The target was a bacterial MIP18 family-like domain-containing protein: MSDEDLVYEVLKECYDPEIPLNVVDLGLIYEVKANTDSVDIKMSVTSPACPSGTVIAGDIQKKLTEAGFPTPKVQIVMEPAWSPQRISEAGRKALGI

The starting antibody Fv, numbered sequentially along each chain, was: VH: QVQLQESGPGLVKPSETLSLTCTVSGFPLSMYIWHWVRQAPGKGLEWLGVIYYGGLTDYNTPFTSRLTISVDTSKNQFSLKLSSVTAADTAVYYCARQHGTFFDHWGQGTLVTVSS VL: EIVLTQSPDFQSVTPKEKVTITCRASQSVELSLHWYQQKPDQSPKLLIKHVRLLNSGIPSRFSGSGSGTDFTLTINSLEAEDAATYYCQQNSELPVTFGQGTKLEIK

Predicted starting complex, target first:
């Protein structure tokens, strides 16, 4: 059981404001690295026109800090582009698709 | 602030259908996953089932033939129907919100007694 | 179905003592193990999420530990208001299951 596993559980508390699903099941989290002095998170957004990326990043930073993790660093990337195929099986069930 | 409130008849006759509604305030149903849990007097917690944002449901195995969970998004309510009840269905019934994998908000509970 | 077995079922305790409650899962639940407190005639209240993370507003005398199948809830210095029944819960897979409960009473 690793710190990265616990980071993923905290990330499941963070929701996309436009698609009502947590960011892990939505497939927005591309990479998590738990370092000694930081937690580095690489993520995307559902659309390049979506303004929610900074809101989500702020929520992630807040919740990981409250959970006691060192300096959360969130990087928003546009490549590779997010697509609905990235939604997890659990996410599809929750959304009814 | 999220609040959940169960409502429905407190007395149900054997063989009839127990029907409860959970009214959610402070947050739209479409954002979370919603559960029913019950507790027989003096006993532990028993999970009944879940309804997902998209309307799909999963029920605990003993209840699959008798339990229906549904949602009314226009009223921000979700409901439980348990058919063919017996005295063994006497319990306090709770609705709960799932956030992540934990239940962070619970209704205050409503006692339903099955008695003739 | 994952069975959660708590120990002890009941404990009579004195304020300021350290209290330990255990929860054993019949198979790994990873980090989807949570603890709830239920006082008489009240609904359950979330104490600890994901094994060891305190829920907002929960006093620091509560802590959780463990991994895999063996988990512990600790109350470091018991207060009278902590008299309640405590439940562990897993939601790693359906059906969601709870331990049978541990009732703490003040001596």
């Amino acid at each position: 059981m690793s710190d990265e596993d616990l980071v993923y559980e905290v990330l499941k508390e963070c929701y996309d404001p436009e698609i009502p699903l947590n960011v892990v099941d939505l497939g927005l989290i591309y990479e998590v690295k738990a370092n000694t002095d930081s937690v580095d998170i690489k993520m995307s957004v559902t659309s390049p026109a979506c303004p929610s990326g900074t809101v989500i990043a702020g929520d992630i930073q807040k919740k990981l800090t409250e959970a006691g993790f060192p300096t959360p660093k969130v990087q928003i990337v546009m490549e590779p582009a997010w697509s609905p195929q990235r939604i997890s099986e659990a996410g599809r069930k929750a959304l009814g698709i | 602030q999220v609040q959940l409130q169960e409502s429905g008849p407190g007395l149900v006759k054997p063989s009839e259908t127990l029907s409860l509604t959970c009214t959610v305030s402070g947050f739209p149903l479409s954002m979370y996953i919603w559960h029913w849990v019950r507790q027989a007097p003096g006993k532990g917690l028993e999970w009944l089932g879940v309804i997902y944002y998209g309307g799909l449901t999963d029920y605990n195995t003993p209840f699959t033939s008798r339990l229906t969970i549904s949602v009314d998004t226009s009223k921000n309510q979700f409901s439980l129907k348990l058919s063919s009840v017996t005295a063994a269905d006497t319990a306090v019934y709770y609705c709960a919100r799932q956030h992540g994998t934990f239940f962070d908000h619970w209704g205050q509970g409503t006692l339903v007694t099955v008695s003739s | 179905e994952i069975v959660l077995t708590q120990s002890p079922d009941f404990q009579s305790v004195t304020p300021k003592e350290k209290v330990t409650i255990t929860c054993r899962a019949s198979q790994s639940v990873e980090l989807s193990l949570h603890w709830y407190q239920q006082k008489p005639d009240q609904s359950p209240k979330l104490l600890i999420k994901h094994v060891r993370l305190l829920n907002s507003g929960i006093p620091s005398r509560f802590s959780g530990s463990g991994s895999g199948t063996d988990f512990t809830l600790t109350i470091n210095s018991l207060e009278a208001e902590d008299a309640a029944t405590y439940y562990c819960q897993q939601n790693s897979e359906l059906p969601v299951t709870f331990g049978q409960g541990t009732k703490l009473e003040i001596k």

Every structure here was modeled, and every binding outcome is a prediction drawn from those models rather than a measurement.

With the starting design as the reference, trial 1 made VL L53F in CDR-L2, where leucine rested against target Leu6 and Ala67. The complex was predicted to form far less readily. The variant could not be placed reliably on the target, perhaps because a rigid ring did not fit where leucine met these helical residues.

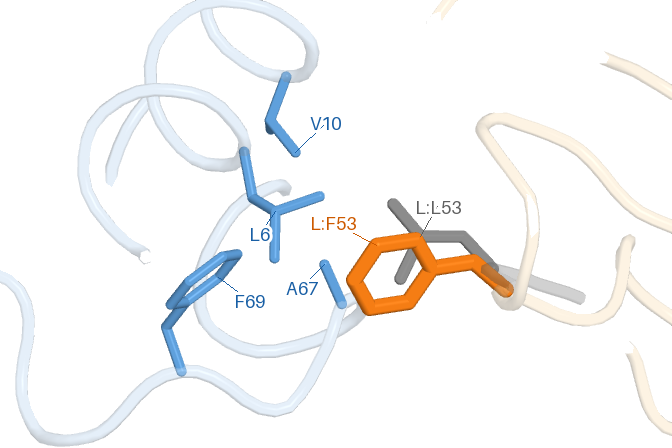
VL L53F, with the old side chain gray, the new one orange, and target Leu6, Val10, Ala67 and Phe69 blue. In every panel, a dashed line is a polar contact in that particular model; the description keeps to bonds found in a majority of the models.

Trial 2, VH L56T, replaced a CDR-H2 leucine that lay against target Lys93 and Gly96. The variant was expected to bind about as well as the reference. Threonine only grazed those residues, suggesting that leucine's hydrophobic contact contributed little.

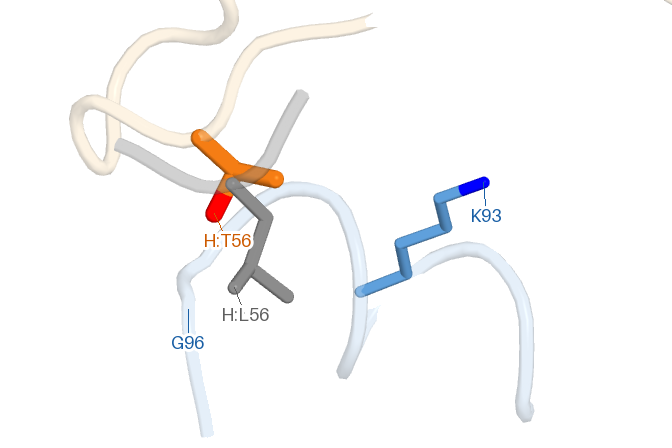
VH L56T beside target Lys93 and Gly96.

Trial 3, VH Y52W, enlarged a CDR-H2 aromatic that leaned on target Lys93 and Ala94. The predicted outcome was a less stable complex. Tryptophan kept both contacts, and VL Val51 reached target Met1, but VH Tyr53 left target Pro20 and VH Asp58 lost its salt bridge to target Lys93. The larger ring probably displaced its neighbors.

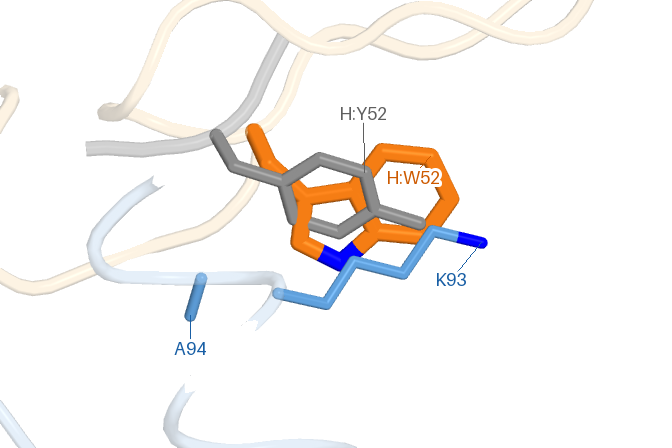
VH Y52W with target Lys93 and Ala94.

In trial 4, VH G54F changed a CDR-H2 glycine that shared a backbone-to-backbone hydrogen bond with target Ala94. Predicted binding went down. No dependable bound arrangement emerged, but a side chain here may obstruct the close approach of the two backbones.

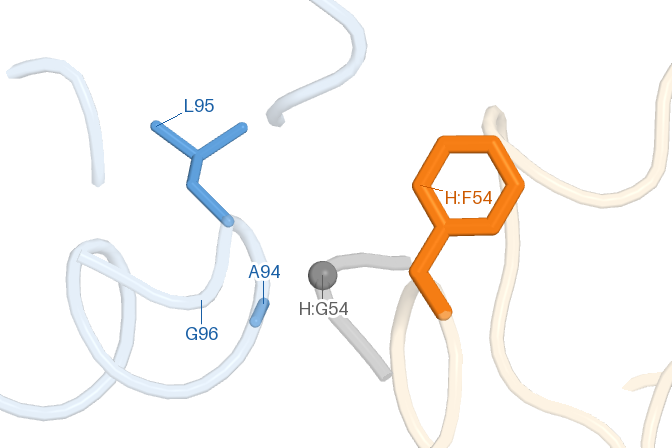
VH G54F near target Ala94, Leu95 and Gly96.

Trial 5, VH D58A, removed the CDR-H2 carboxylate that paired with target Lys93. The substitution was predicted to strongly disfavor complex formation. The binder's position became uncertain, plausibly because alanine offers nothing to the lysine's positive charge.

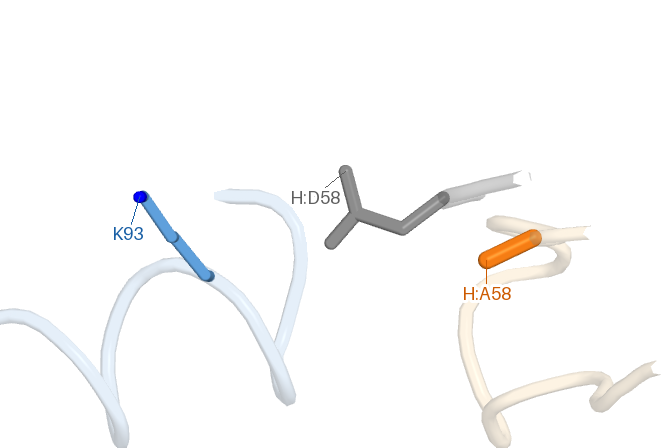
VH D58A and target Lys93.

Trial 6 made VL R52Y in CDR-L2, where arginine only brushed target Asp3 and Leu6. With this change, the complex was expected to form far less readily. The model settled on no trustworthy geometry. The light original contacts hardly explain so large an effect, though losing a positive charge near the target aspartate may have mattered.

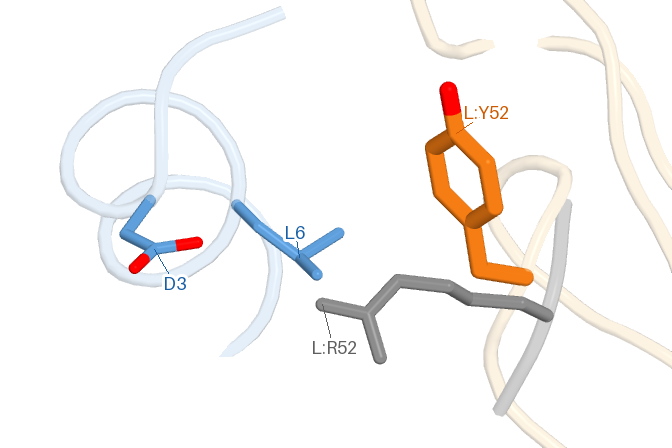
VL R52Y alongside target Asp3 and Leu6.

Trial 7, VH D58G, returned to the aspartate that formed a salt bridge with target Lys93. The variant was predicted to bind far less avidly than the reference. As with alanine, no reliable complex emerged. Glycine might also loosen the loop, but the missing carboxylate was the simplest explanation for both results.

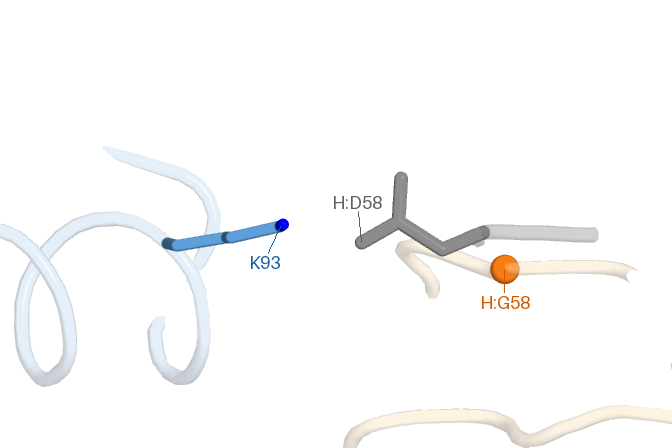
VH D58G shown with target Lys93.

Trial 8, VL L53P, again replaced the leucine touching target Leu6 and Ala67. The computed outcome was a greatly destabilized complex. Its contacts could not be assigned with confidence. Together with the phenylalanine result, this suggested that the site needed leucine's particular shape as well as its hydrophobicity.

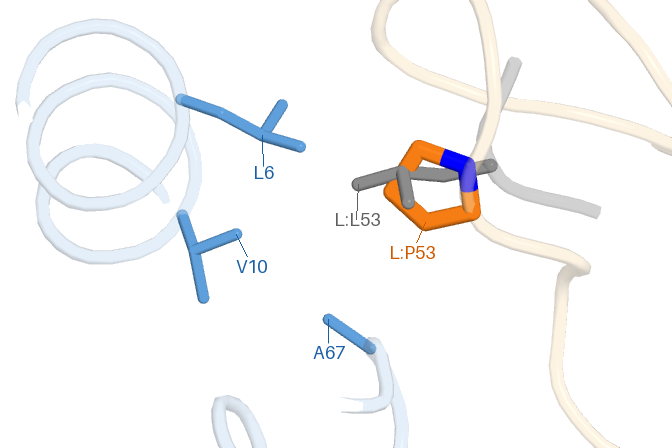
VL L53P near target Leu6, Val10 and Ala67.

In trial 9, VH G100M added a long side chain to a CDR-H3 glycine in faint contact with target Lys12 and Tyr15. Predicted binding fell sharply. The variant had no convincing placement, possibly because this part of the loop lay too near the target to accommodate methionine.

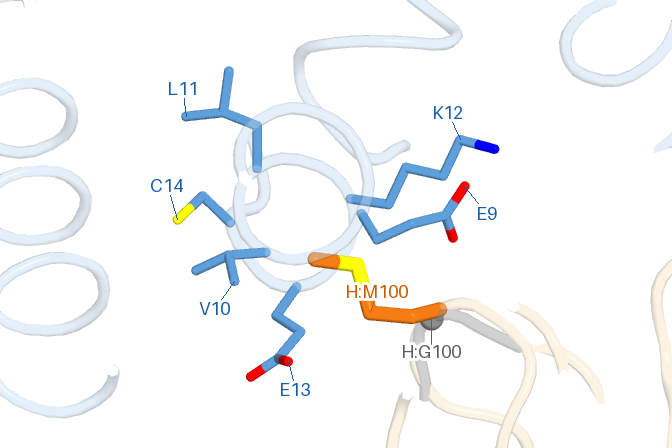
VH G100M overlaid on the reference's bound arrangement, with target residues Glu9 through Cys14.

Trial 10, VH Y52Q, removed the ring that lay against target Lys93 and Ala94. The change was expected to weigh heavily against complex formation. No clear binding mode remained. Flexible, polar glutamine probably could not replace a flat packing surface, and since tryptophan also fared poorly, ring size seemed to matter too.

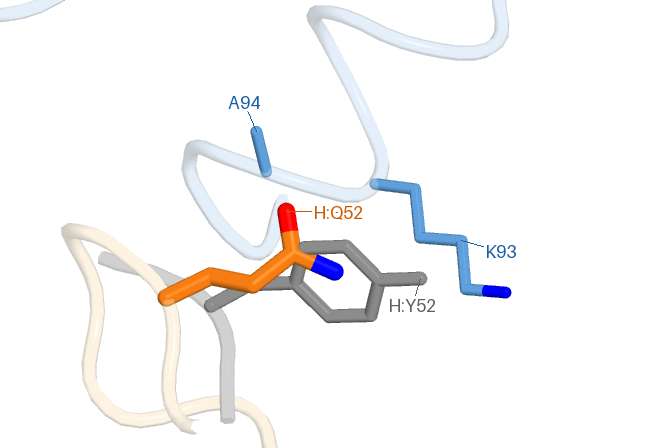
VH Y52Q beside target Lys93 and Ala94.

Trial 11, VH L56N, put a small amide in place of the leucine contacting target Lys93 and Gly96. The complex was predicted to form about as readily as before. Asparagine traded that packing for a hydrogen bond to the backbone of target Lys93. Like threonine, it pointed to a tolerant position, and the reference kept its leucine.

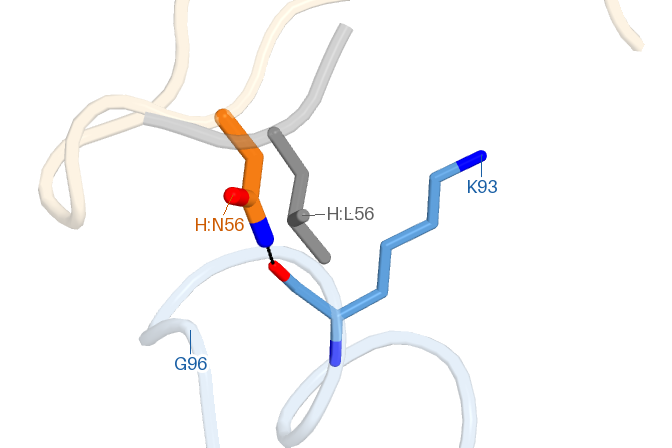
VH L56N with target Lys93 and Gly96.

Trial 12, VH G54L, revisited the glycine hydrogen-bonded to target Ala94. This variant was expected to bind less avidly than the reference. The backbone bond disappeared, leucine merely skimmed target Leu95, and VH Tyr52 came away from target Lys93, although VL Lys49 gained packing against target Glu13. Added bulk again seemed to disturb the seating of CDR-H2.

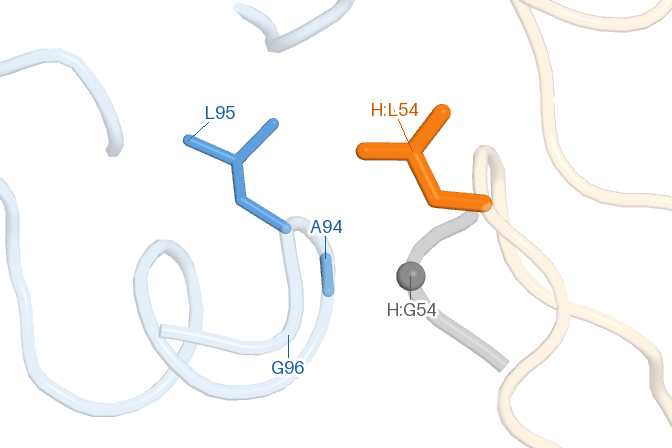
VH G54L alongside target Ala94, Leu95 and Gly96.

Trial 13, still on the starting design, made VH Y53P at a CDR-H2 tyrosine touching target Pro20, Ala94 and Leu95. The predicted outcome was a far more stable complex, and the variant became the reference. Proline kept the contacts with target Pro20 and Ala94 but lost Leu95, so the contacts did not explain the gain. Its constrained backbone may have held the loop in a shape suited to binding.

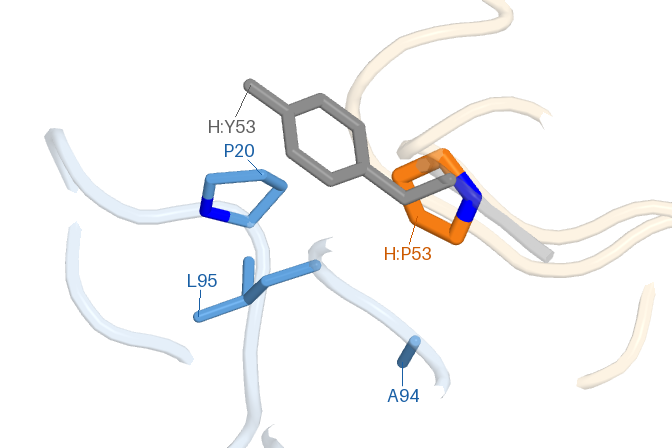
VH Y53P near target Pro20, Ala94 and Leu95.

Trial 14 made VH G100P in this new reference, where the glycine backbone formed a hydrogen bond with target Tyr15. Computed binding dropped steeply. Proline pressed against target Lys12 and lost that bond, while the backbone of VH Met31 bonded to target Tyr15 instead. Proline lacks an amide hydrogen, but methionine has one and also did badly, so glycine's smallness or flexibility was the likelier requirement.

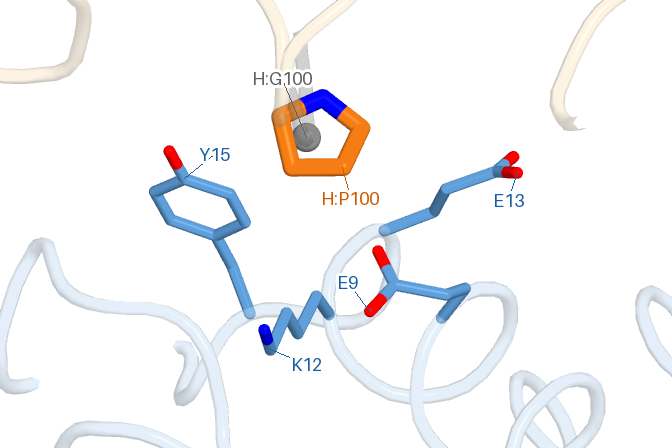
VH G100P with target Glu9, Lys12, Glu13 and Tyr15.

Trial 15, VH F102L, trimmed a CDR-H3 side chain resting on target Glu13. The substitution was predicted to favor complex formation and joined VH Y53P in the reference. Leucine maintained the contact, and VL His50 gained a hydrogen bond to the same glutamate. The smaller side chain may have left room for that polar pair to align.

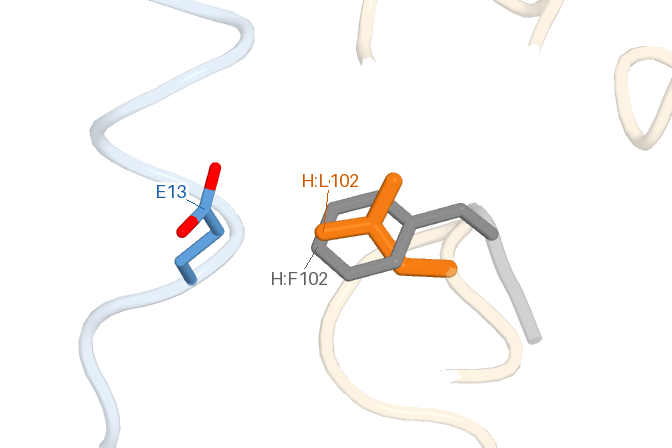
VH F102L beside target Glu13.

Trial 16, VH L102P, replaced the newly installed leucine against target Glu13. The complex was expected to form less readily. Proline made no lasting target contact. Although VH Met31 now touched target Tyr15, VH Pro53 left target Pro20, and the hydrogen bonds from VH Gly100 to target Tyr15 and VL His50 to target Glu13 vanished. Proline probably lacked the reach and distorted the loop.

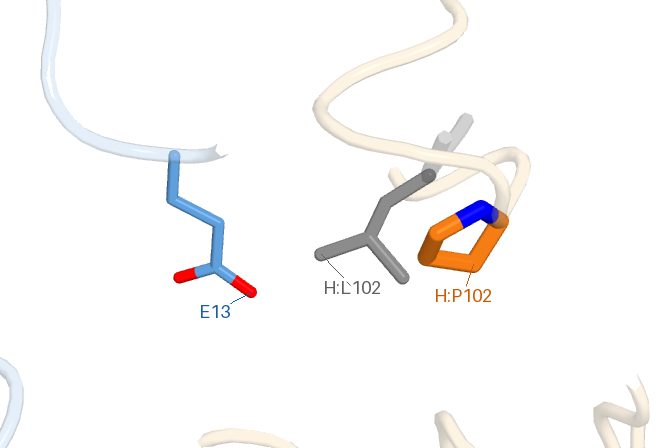
VH L102P and target Glu13.

In trial 17, VH H99L changed a CDR-H3 histidine that lay against target Glu13 and Tyr15 and hydrogen-bonded to that glutamate's backbone. The variant was predicted to bind more avidly than the reference, and so replaced it. Leucine kept the packing without the bond, while VH Met31 gained contact with target Glu18. Burying histidine costs interactions with water, which its bond may not have repaid.

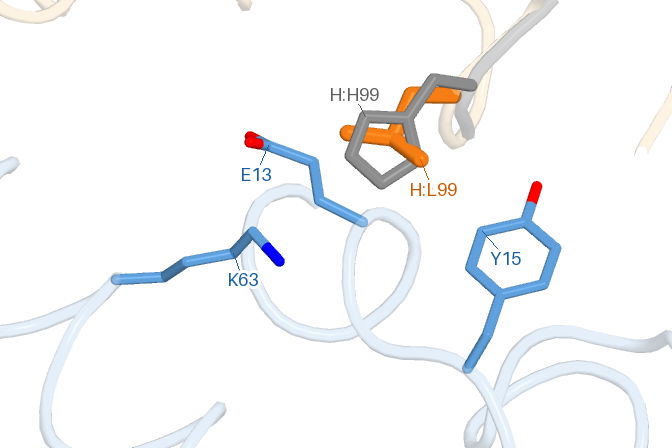
VH H99L near target Glu13, Tyr15 and Lys63.

Trial 18, VL H50N, altered the CDR-L2 histidine that leaned on target Glu9 and hydrogen-bonded to target Glu13. The modeled outcome was a less stable complex, so histidine stayed. Asparagine touched and bonded to target Glu9 but gave up Glu13, and VH Gly100 lost its bond to target Tyr15. Switching partners may have shifted the neighboring CDR-H3 out of alignment.

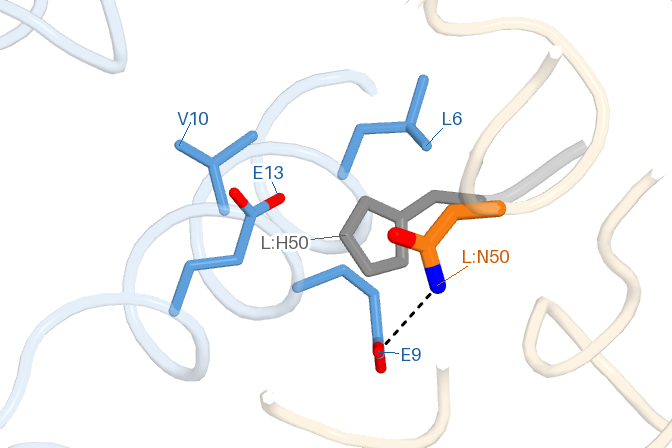
VL H50N with target Leu6, Glu9, Val10 and Glu13.

The best design overall carried VH Y53P, H99L and F102L. Its interface was modeled with confidence, and it was predicted to bind far better than the start: VH: QVQLQESGPGLVKPSETLSLTCTVSGFPLSMYIWHWVRQAPGKGLEWLGVIYPGGLTDYNTPFTSRLTISVDTSKNQFSLKLSSVTAADTAVYYCARQLGTLFDHWGQGTLVTVSS VL: EIVLTQSPDFQSVTPKEKVTITCRASQSVELSLHWYQQKPDQSPKLLIKHVRLLNSGIPSRFSGSGSGTDFTLTINSLEAEDAATYYCQQNSELPVTFGQGTKLEIK

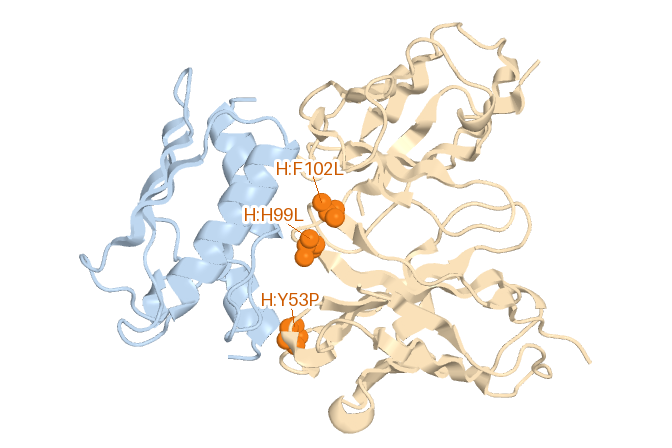
The whole final complex, with the target pale blue, the binder pale orange, and the side chains changed by VH Y53P, H99L and F102L as orange spheres.

Around target Lys93 and Ala94, the predictions favored a closely fitted CDR-H2: a negative charge at VH Asp58, a ring of moderate size at VH Tyr52, a compact, rigid VH Pro53, and no side chain at VH Gly54. VH position 56 accepted leucine or small polar residues. Along target Lys12, Glu13 and Tyr15, they favored leucines at VH positions 99 and 102 with glycine at 100, while VL His50 and framework VL Lys49 gave the glutamate a hydrogen bond and a salt bridge. Near the target's N-terminus, they favored an aliphatic VL Leu53 against target Leu6 and a positive VL Arg52, which paired with target Asp3 in the final model.

The changes to avoid, on these predictions, were filling either glycine position, removing the charge at VH Asp58 or VL Arg52, shortening VH Tyr52 or VL His50 to an amide, and enlarging VH Tyr52 or VL Leu53. Proline depended on its setting: it was favored at VH position 53 and disfavored everywhere else it was tried.